# Engineering a nanobody against a mycobacterial arylsulfatase

A lone arginine stands on a face of β-strands in an arylsulfatase from Mycobacteriaceae, among alanines, threonines, a valine, an isoleucine and several acidic residues. That face and its neighbouring loops were the site for a 119-residue nanobody. All structures and outcomes described here were computed, and none was measured in an experiment.

Target sequence: MNVRRRSFTIAAAVTIDTPEAEGVLFAQGGVAGGHSLFLKDGRLHYVYNWLGERIQTISAPEPVATGTHVLTAEFRKTADDPDTFSALGTLTLYIDTEAVGDAQIATQPGTFSLTGDGLCVGRDSGSAVADYPAPFPFVGGTIDRVIVDVSGDHYVDHEKQVLAYIARD

Starting nanobody: QVQLAETGGGLVQPGGARTLSCAASESLTSFAIVGWYRQAPGKPRELVAEIFAPGIKDYGDSLKGRFTISRDNAANTVNLQMNNLAPEDTALYYCNAQLYGGPPPQHYWGQGTQVTVSS

Computed backbone of the complex, before any changes:
Amino acid sequence: MNVRRRSFTIAAAVTIDTPEAEGVLFAQGGVAGGHSLFLKDGRLHYVYNWLGERIQTISAPEPVATGTHVLTAEFRKTADDPDTFSALGTLTLYIDTEAVGDAQIATQPGTFSLTGDGLCVGRDSGSAVADYPAPFPFVGGTIDRVIVDVSGDHYVDHEKQVLAYIARD
Amino acid sequence: QVQLAETGGGLVQPGGARTLSCAASESLTSFAIVGWYRQAPGKPRELVAEIFAPGIKDYGDSLKGRFTISRDNAANTVNLQMNNLAPEDTALYYCNAQLYGGPPPQHYWGQGTQVTVSS
């Protein structure tokens, strides 16, 4: 999945069984560049790790309630930065239909680190993308599915490449 | 008490196009997922297309490229553009809205609109 320099959206349909639910919903890449959507300390977080040099974190200010949720990170590209070959834009977190946090971020021009095997669901295989104890598996709930949409290239794998999709509640 | 009303069905020739529309009695932006399902005679109801908040879309197998879902917030409708229709697309098409937040998600359904592709 190539999200570099493009608008993208990551949505995870989940069931949260306990307020202590935590772990990775989606991760791609590793310590030298990547991104991750995860729950930690009851809160939804997104990290874009720009080449291992700049950790860009967006966090929801309130815990995610128990029950069923669609948890979303949306990057809307607004510009290119020709000096770093980055896309600039707004990263917005959603819980269901409510925007719960946003920030400006830059996305990197190169491929993510080889320490990650590309897209992972429900854990961060290899080196950690963000400040959590990898693999940081999702516990205290279930992931029904994860959908990734890249601008002009909608990609959904219901059965073949999204590991947590097979873990139906 | 959400009410969903489908329009736009009818008879269409093979290779033709049709746009279905679903109007809702409450704001569709209140639902985490809205979309379209269909049911042909003797077959189970199947996903055609759905939109997740804030706009990510998912399609039934083999329908992407021929079918396009969109949401019009000003009109409070969710629409399905269907192109290159074939007899196997003949079905009753249902609007669906899904409310998340509690276990399990609540589904609301319209009464359906028939699309018939003549052979």

Residues are numbered sequentially along each chain, without an antibody numbering scheme. In the starting model, the nanobody's CDR2 loop lay across the target's strands, and its E50 and D58 formed salt bridges with that arginine, R145. CDR1 touched target V70, while CDR3 ran alongside target T68. Each variant was made from the best design so far, called the parent, and compared with it.

1. P54D replaced a CDR2 proline that packed against target T72, E74 and Y94. The variant scored far below the parent and was set aside. It gave no reliable docked structure, so its contacts could not be read. An aspartate here would probably sit uncomfortably near the negative charge of E74, and it would lack the ring with which proline stiffens a loop.

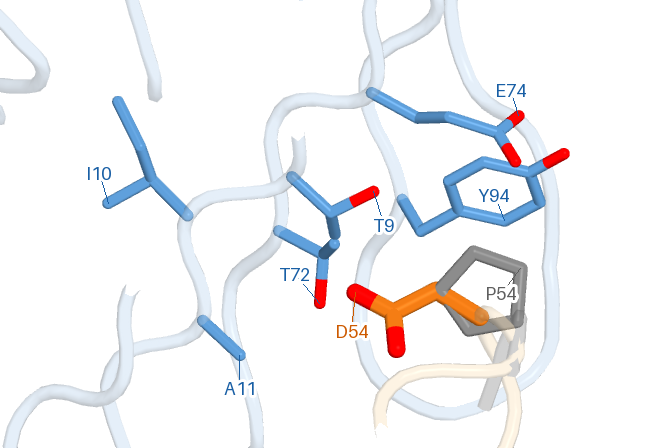
P54D laid onto the parent's pose near target T72, E74 and Y94, with the old side chain gray, the new one orange and target residues blue. Each close-up shows one of several predicted models, with close polar atoms joined by dashes; the text follows the consensus of the predictions, so the two can differ.

2. D58V changed a CDR2 aspartate that paired with target R145 and rested on I147. Predicted binding was much stronger, and the variant became the parent. Valine gave up the salt bridge but kept the I147 contact, and nanobody F52 gained a contact with target A11. A branched hydrocarbon probably suited the isoleucine better than a carboxylate, which is costly to strip of water. With E50 also available to R145, the lost bridge may have been worth little.

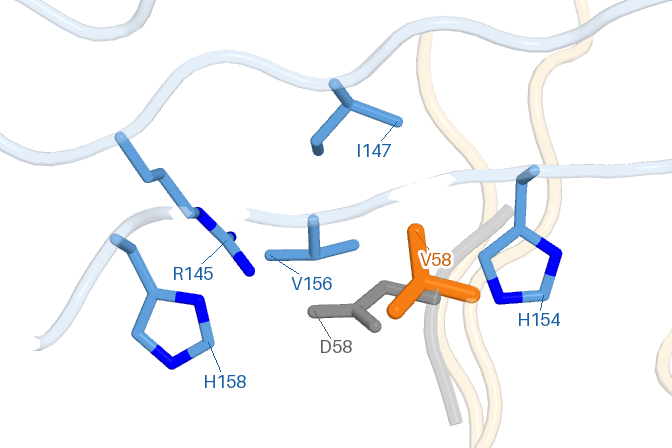
D58V beside target R145 and I147.

3. Y100L altered the CDR3 tyrosine that lay against target T68, H69 and V70. This variant was predicted to bind far more weakly and was dropped. Leucine touched target D96 instead, and the nanobody shifted, separating its A32, F52 and I56 from target V70, A11 and D149, respectively. Nonpolar character alone was apparently no substitute for the tyrosine's broad ring.

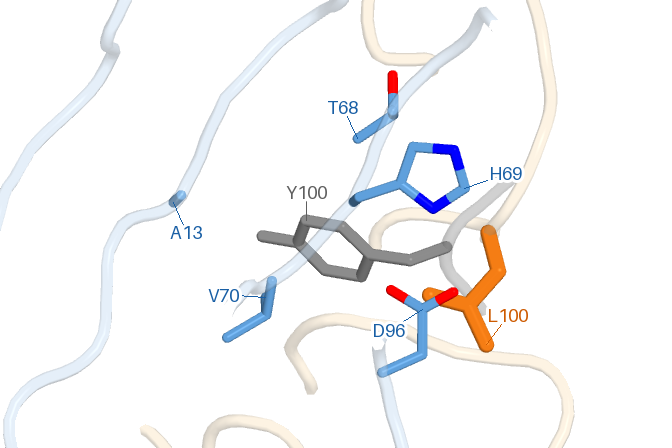
Y100L with target T68, H69, V70 and D96.

4. T29N+Y100H combined an edit to a CDR1 threonine that only grazed target T97 with a replacement of the tyrosine on T68, H69 and V70. The pair scored far below the parent, which was retained. No binding arrangement could be modelled with confidence. Losing the tyrosine was the likelier cause, given the leucine result, but the two edits could not be separated.

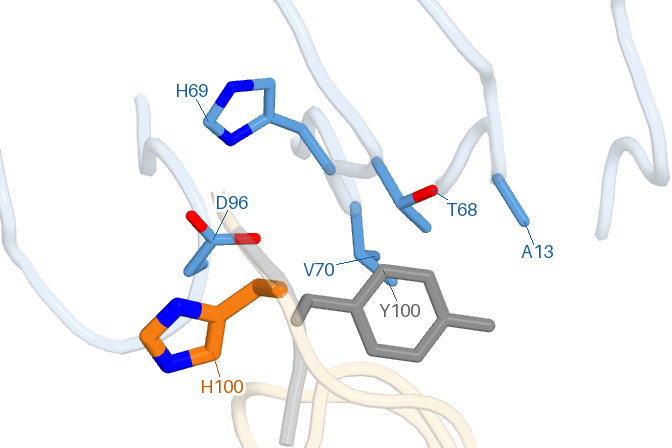
The Y100H edit with target T68, H69, V70 and D96.

5. G102Q+P104Q changed two CDR3 residues near target T68, a glycine whose backbone hydrogen-bonded to it and a proline that brushed it. The edits were predicted to weaken binding and were not kept. Q102 still bonded to T68, now also backbone to backbone, and Q104 remained marginal. Elsewhere, nanobody F52 traded target A11 for R145, and nanobody P103 left target G67. These small changes did not clearly explain the result, although replacing a glycine and a proline may have altered the loop's preferred shape.

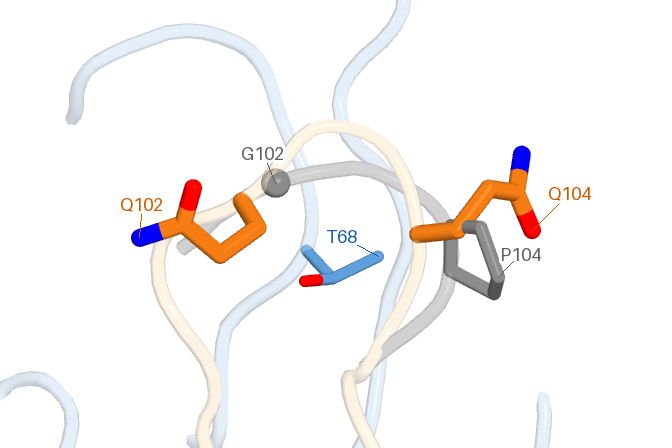
G102Q+P104Q near target T68.

6. K57Y+G101L replaced a CDR2 lysine with no lasting target contact and a CDR3 glycine that hydrogen-bonded through its backbone to target T68. Predicted binding was far weaker, so the parent stood. The model could not place the variant reliably on the target. A leucine might have crowded the close approach of the two backbones, though an effect of K57Y could not be excluded.

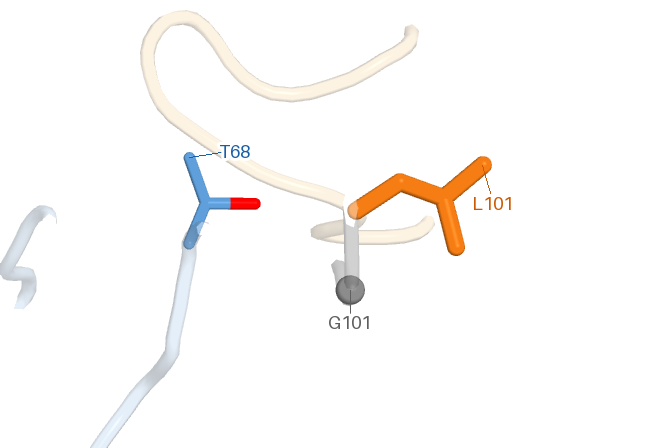
The G101L edit laid onto the parent's pose beside target T68.

7. F52W enlarged the CDR2 aromatic residue that packed on target A11, V70 and I147. The variant was predicted to bind more tightly and was adopted as the parent. Tryptophan kept those contacts and also reached A13 and R145, while nanobody P54 settled against target E74. The small alanines probably left room for the larger ring system, which could cover more nonpolar surface and lie against the arginine.

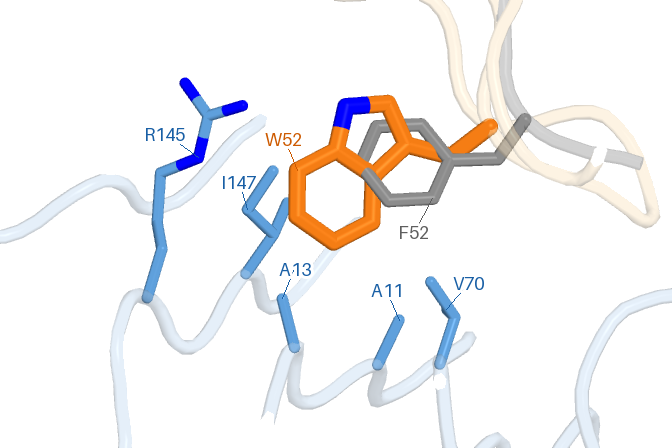
F52W among target A11, A13, V70, R145 and I147.

8. G101Y put an aromatic side chain on the glycine whose backbone bonded to target T68. The edit was expected to reduce affinity sharply and was discarded. The hydrogen bonds disappeared, and the tyrosine made only glancing contact with target D96. As the nanobody moved, its A32, A53 and P54 lost target V70, T97 and E74, respectively. There seemed to be no room for the ring in the parent's arrangement.

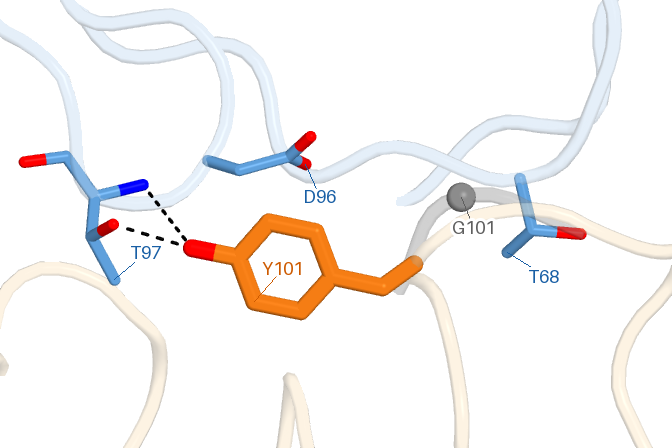
G101Y with target T68, D96 and T97.

9. I56Y+G102F replaced the CDR2 isoleucine on target T9, I147 and D149, along with the second glycine bonded to T68. The variant scored far below the parent and was not carried forward. Y56 kept the isoleucine's partners and added a hydrogen bond to D149, but F102 lost the T68 bond and packed on target T66. The nanobody shifted, and its Y100 left target H69 and touched D96. Disruption of CDR3 was a plausible cause, though neither edit was tested alone.

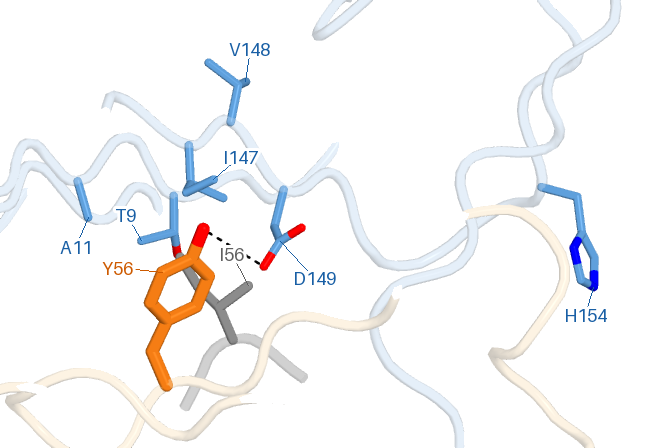
The I56Y edit near target T9, I147 and D149.

10. G102K changed only that second glycine, again at its backbone hydrogen bond to target T68. Predicted binding was much weaker, and the glycine stayed. Lysine lost the bond and scarcely touched T68, and a new contact between nanobody I33 and target V70 did not compensate. Together with the glutamine and phenylalanine variants, this suggested that the loop relied on glycine's small size or backbone freedom here.

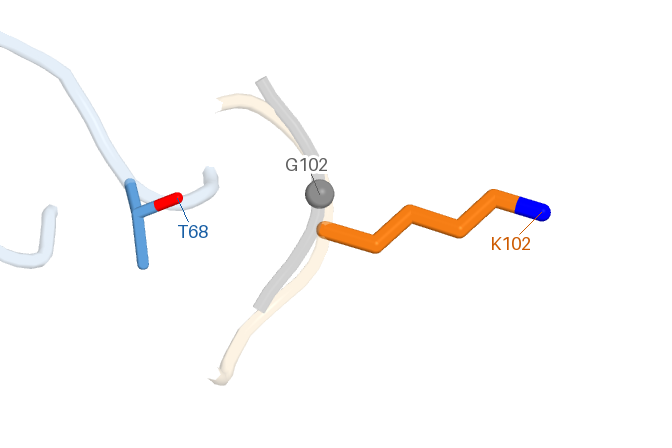
G102K beside target T68.

11. F31W+Y100H altered a CDR1 phenylalanine that grazed target T97 and the tyrosine, which in this parent covered target A13 as well as T68, H69 and V70. The combination was predicted to weaken binding greatly and was set aside. W31 remained peripheral, while H100 touched D96 instead of the tyrosine's partners. The nanobody shifted, and its P54 and I56 lost target E74 and D149. The resemblance to Y100L pointed toward the smaller, more polar histidine, without clearing F31W.

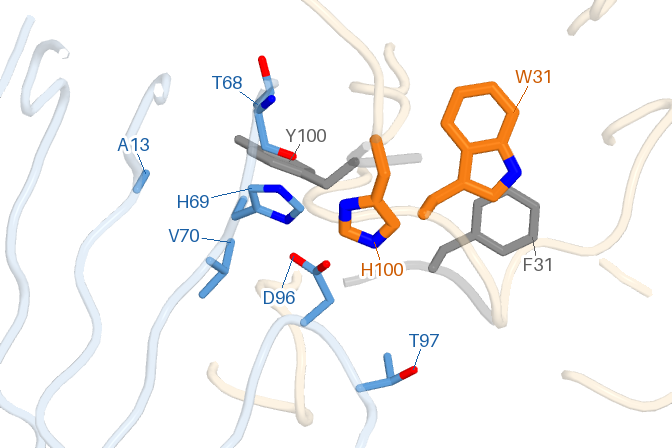
F31W+Y100H with target A13, T68, H69, V70, D96 and T97.

12. G101S added a small polar side chain to the first of the glycines bonded to target T68. This variant scored far below the parent, which remained in place. Serine preserved the backbone hydrogen bonds, yet the nanobody shifted and lost the same V70, T97 and E74 contacts as with G101Y. Even a small side chain apparently changed how the loop sat, so keeping the bonds was not enough.

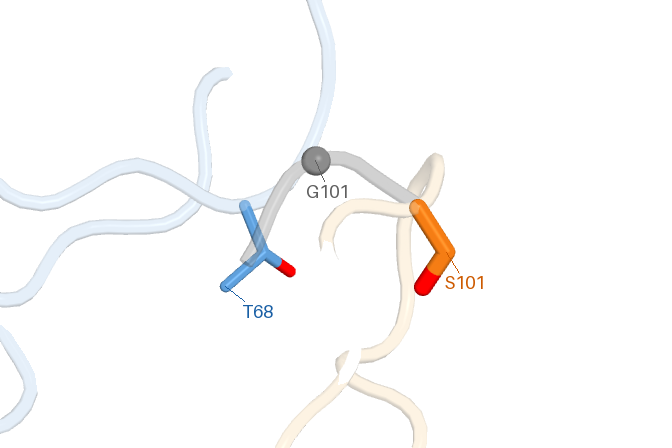
G101S beside target T68.

13. S30L replaced a CDR1 serine at the fringe of the interface, just touching target T97. Predicted binding was essentially unchanged, and the edit was not kept. Leucine was equally marginal, although the backbone of nanobody T29 gained a hydrogen bond to T97 and nanobody I33 met target V70. The added hydrocarbon probably found little surface to bury.

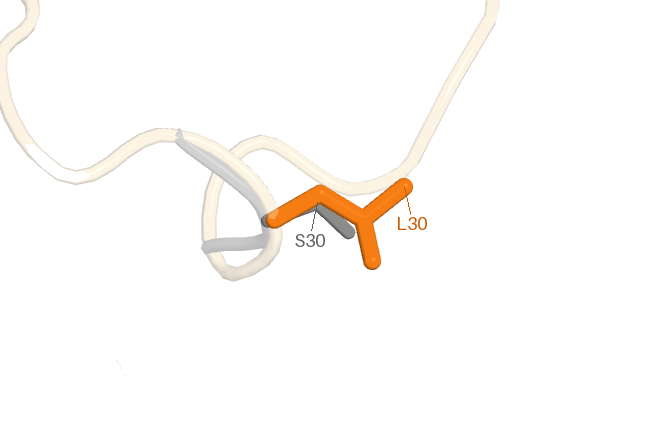
Close-up of S30L, with no target residue near enough to be drawn.

14. F31S shrank the neighbouring phenylalanine, which also made only slight contact with target T97. The variant was predicted to bind far more weakly and was dropped. Serine hydrogen-bonded to target T68 and packed on T68 and H69, but the nanobody shifted and lost contacts with V70, T97 and E74. The phenylalanine may have supported the nanobody's own loops, a role that its sparse target contacts would not reveal.

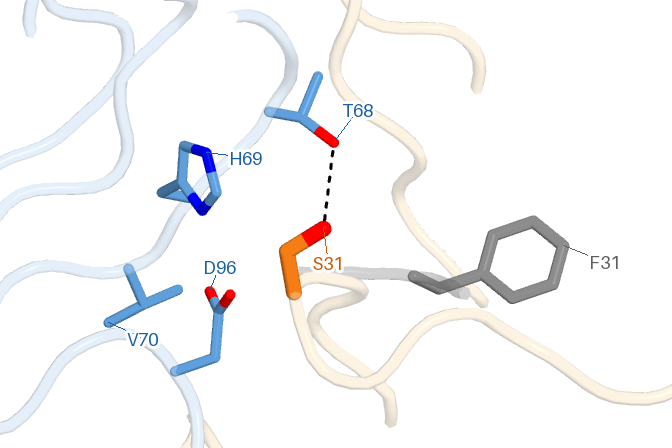
F31S near target T68, H69, V70 and D96, with the parent laid onto the variant's pose.

15. P103E+P105V replaced two CDR3 prolines, the first brushing target G67 and T68 and the second packing on T68. The pair was expected to enhance affinity, and the variant became the parent. E103 packed on target T15 and T68 despite the nearby like charge of D17, and V105 kept the T68 contact. Nanobody G102 gained a backbone-to-backbone hydrogen bond with T68. Releasing the proline constraints may have let the loop fit more closely, but neither edit could be credited alone.

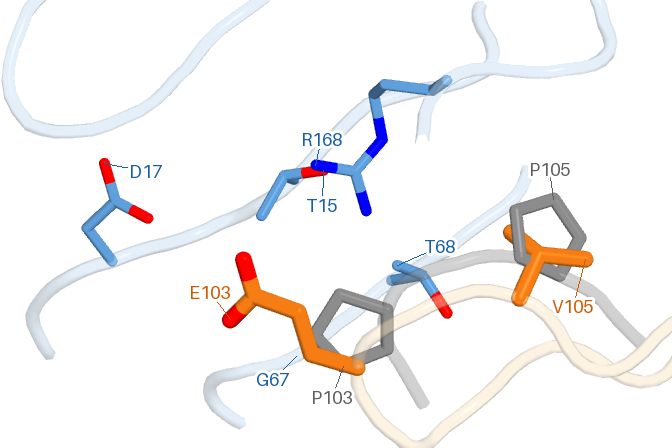
P103E+P105V with target T15, D17, G67 and T68.

16. Y100R exchanged the tyrosine on target A13, T68, H69 and V70 for a long, positively charged residue. It scored far below the parent and was not retained. Arginine formed a salt bridge with target D96 but abandoned the tyrosine's patch. Nanobody G101 lost a hydrogen bond to T68, and A32 and I56 lost target V70 and D149. As with leucine and histidine, contact with D96 apparently could not replace the packing of the tyrosine ring.

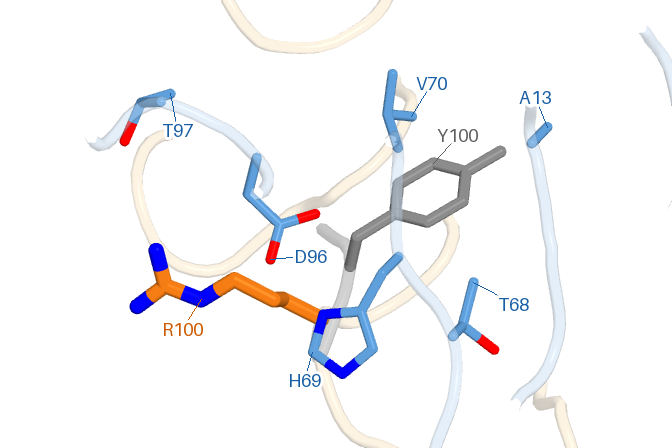
Y100R with target A13, T68, H69, V70 and D96.

The best design was variant 15, carrying F52W+D58V+P103E+P105V. It scored far above the starting nanobody, and its interface was modelled with confidence.

Final nanobody: QVQLAETGGGLVQPGGARTLSCAASESLTSFAIVGWYRQAPGKPRELVAEIWAPGIKVYGDSLKGRFTISRDNAANTVNLQMNNLAPEDTALYYCNAQLYGGEPVQHYWGQGTQVTVSS

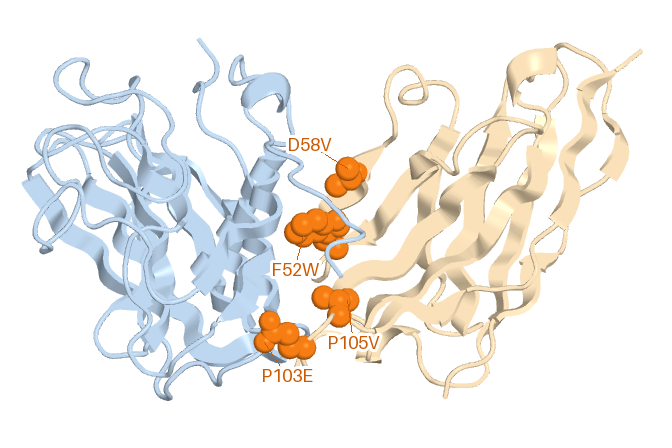
The final complex, with the target pale blue, the nanobody pale orange and the side chains that differ from the start shown as orange spheres.

Against this target, the predictions favored broad packing across the strand face. In CDR2, that meant tryptophan at 52 to cover target A11, A13, V70, R145 and I147, and nonpolar valine at 58 against I147. Proline at 54 was preferred to aspartate beside target E74 and Y94. The best design also kept I56 on target T9, I147 and D149, and E50 paired with R145, although the first was never edited alone and the second never edited at all.

In CDR3, the predictions favored tyrosine at 100 over target A13, T68, H69 and V70, followed by glycines at 101 and 102 to bring the backbone against T68. Glutamate at 103 and valine at 105 were favored as a pair. In CDR1, position 30 tolerated leucine, whereas phenylalanine at 31 was much preferred to serine.

The changes to avoid were replacing Y100, adding side chains to either glycine, shrinking F31 and placing an acid at 54. A new hydrogen bond or salt bridge was a poor guide to predicted affinity when it came at the expense of the packing on target V70 or the backbone fit along T68.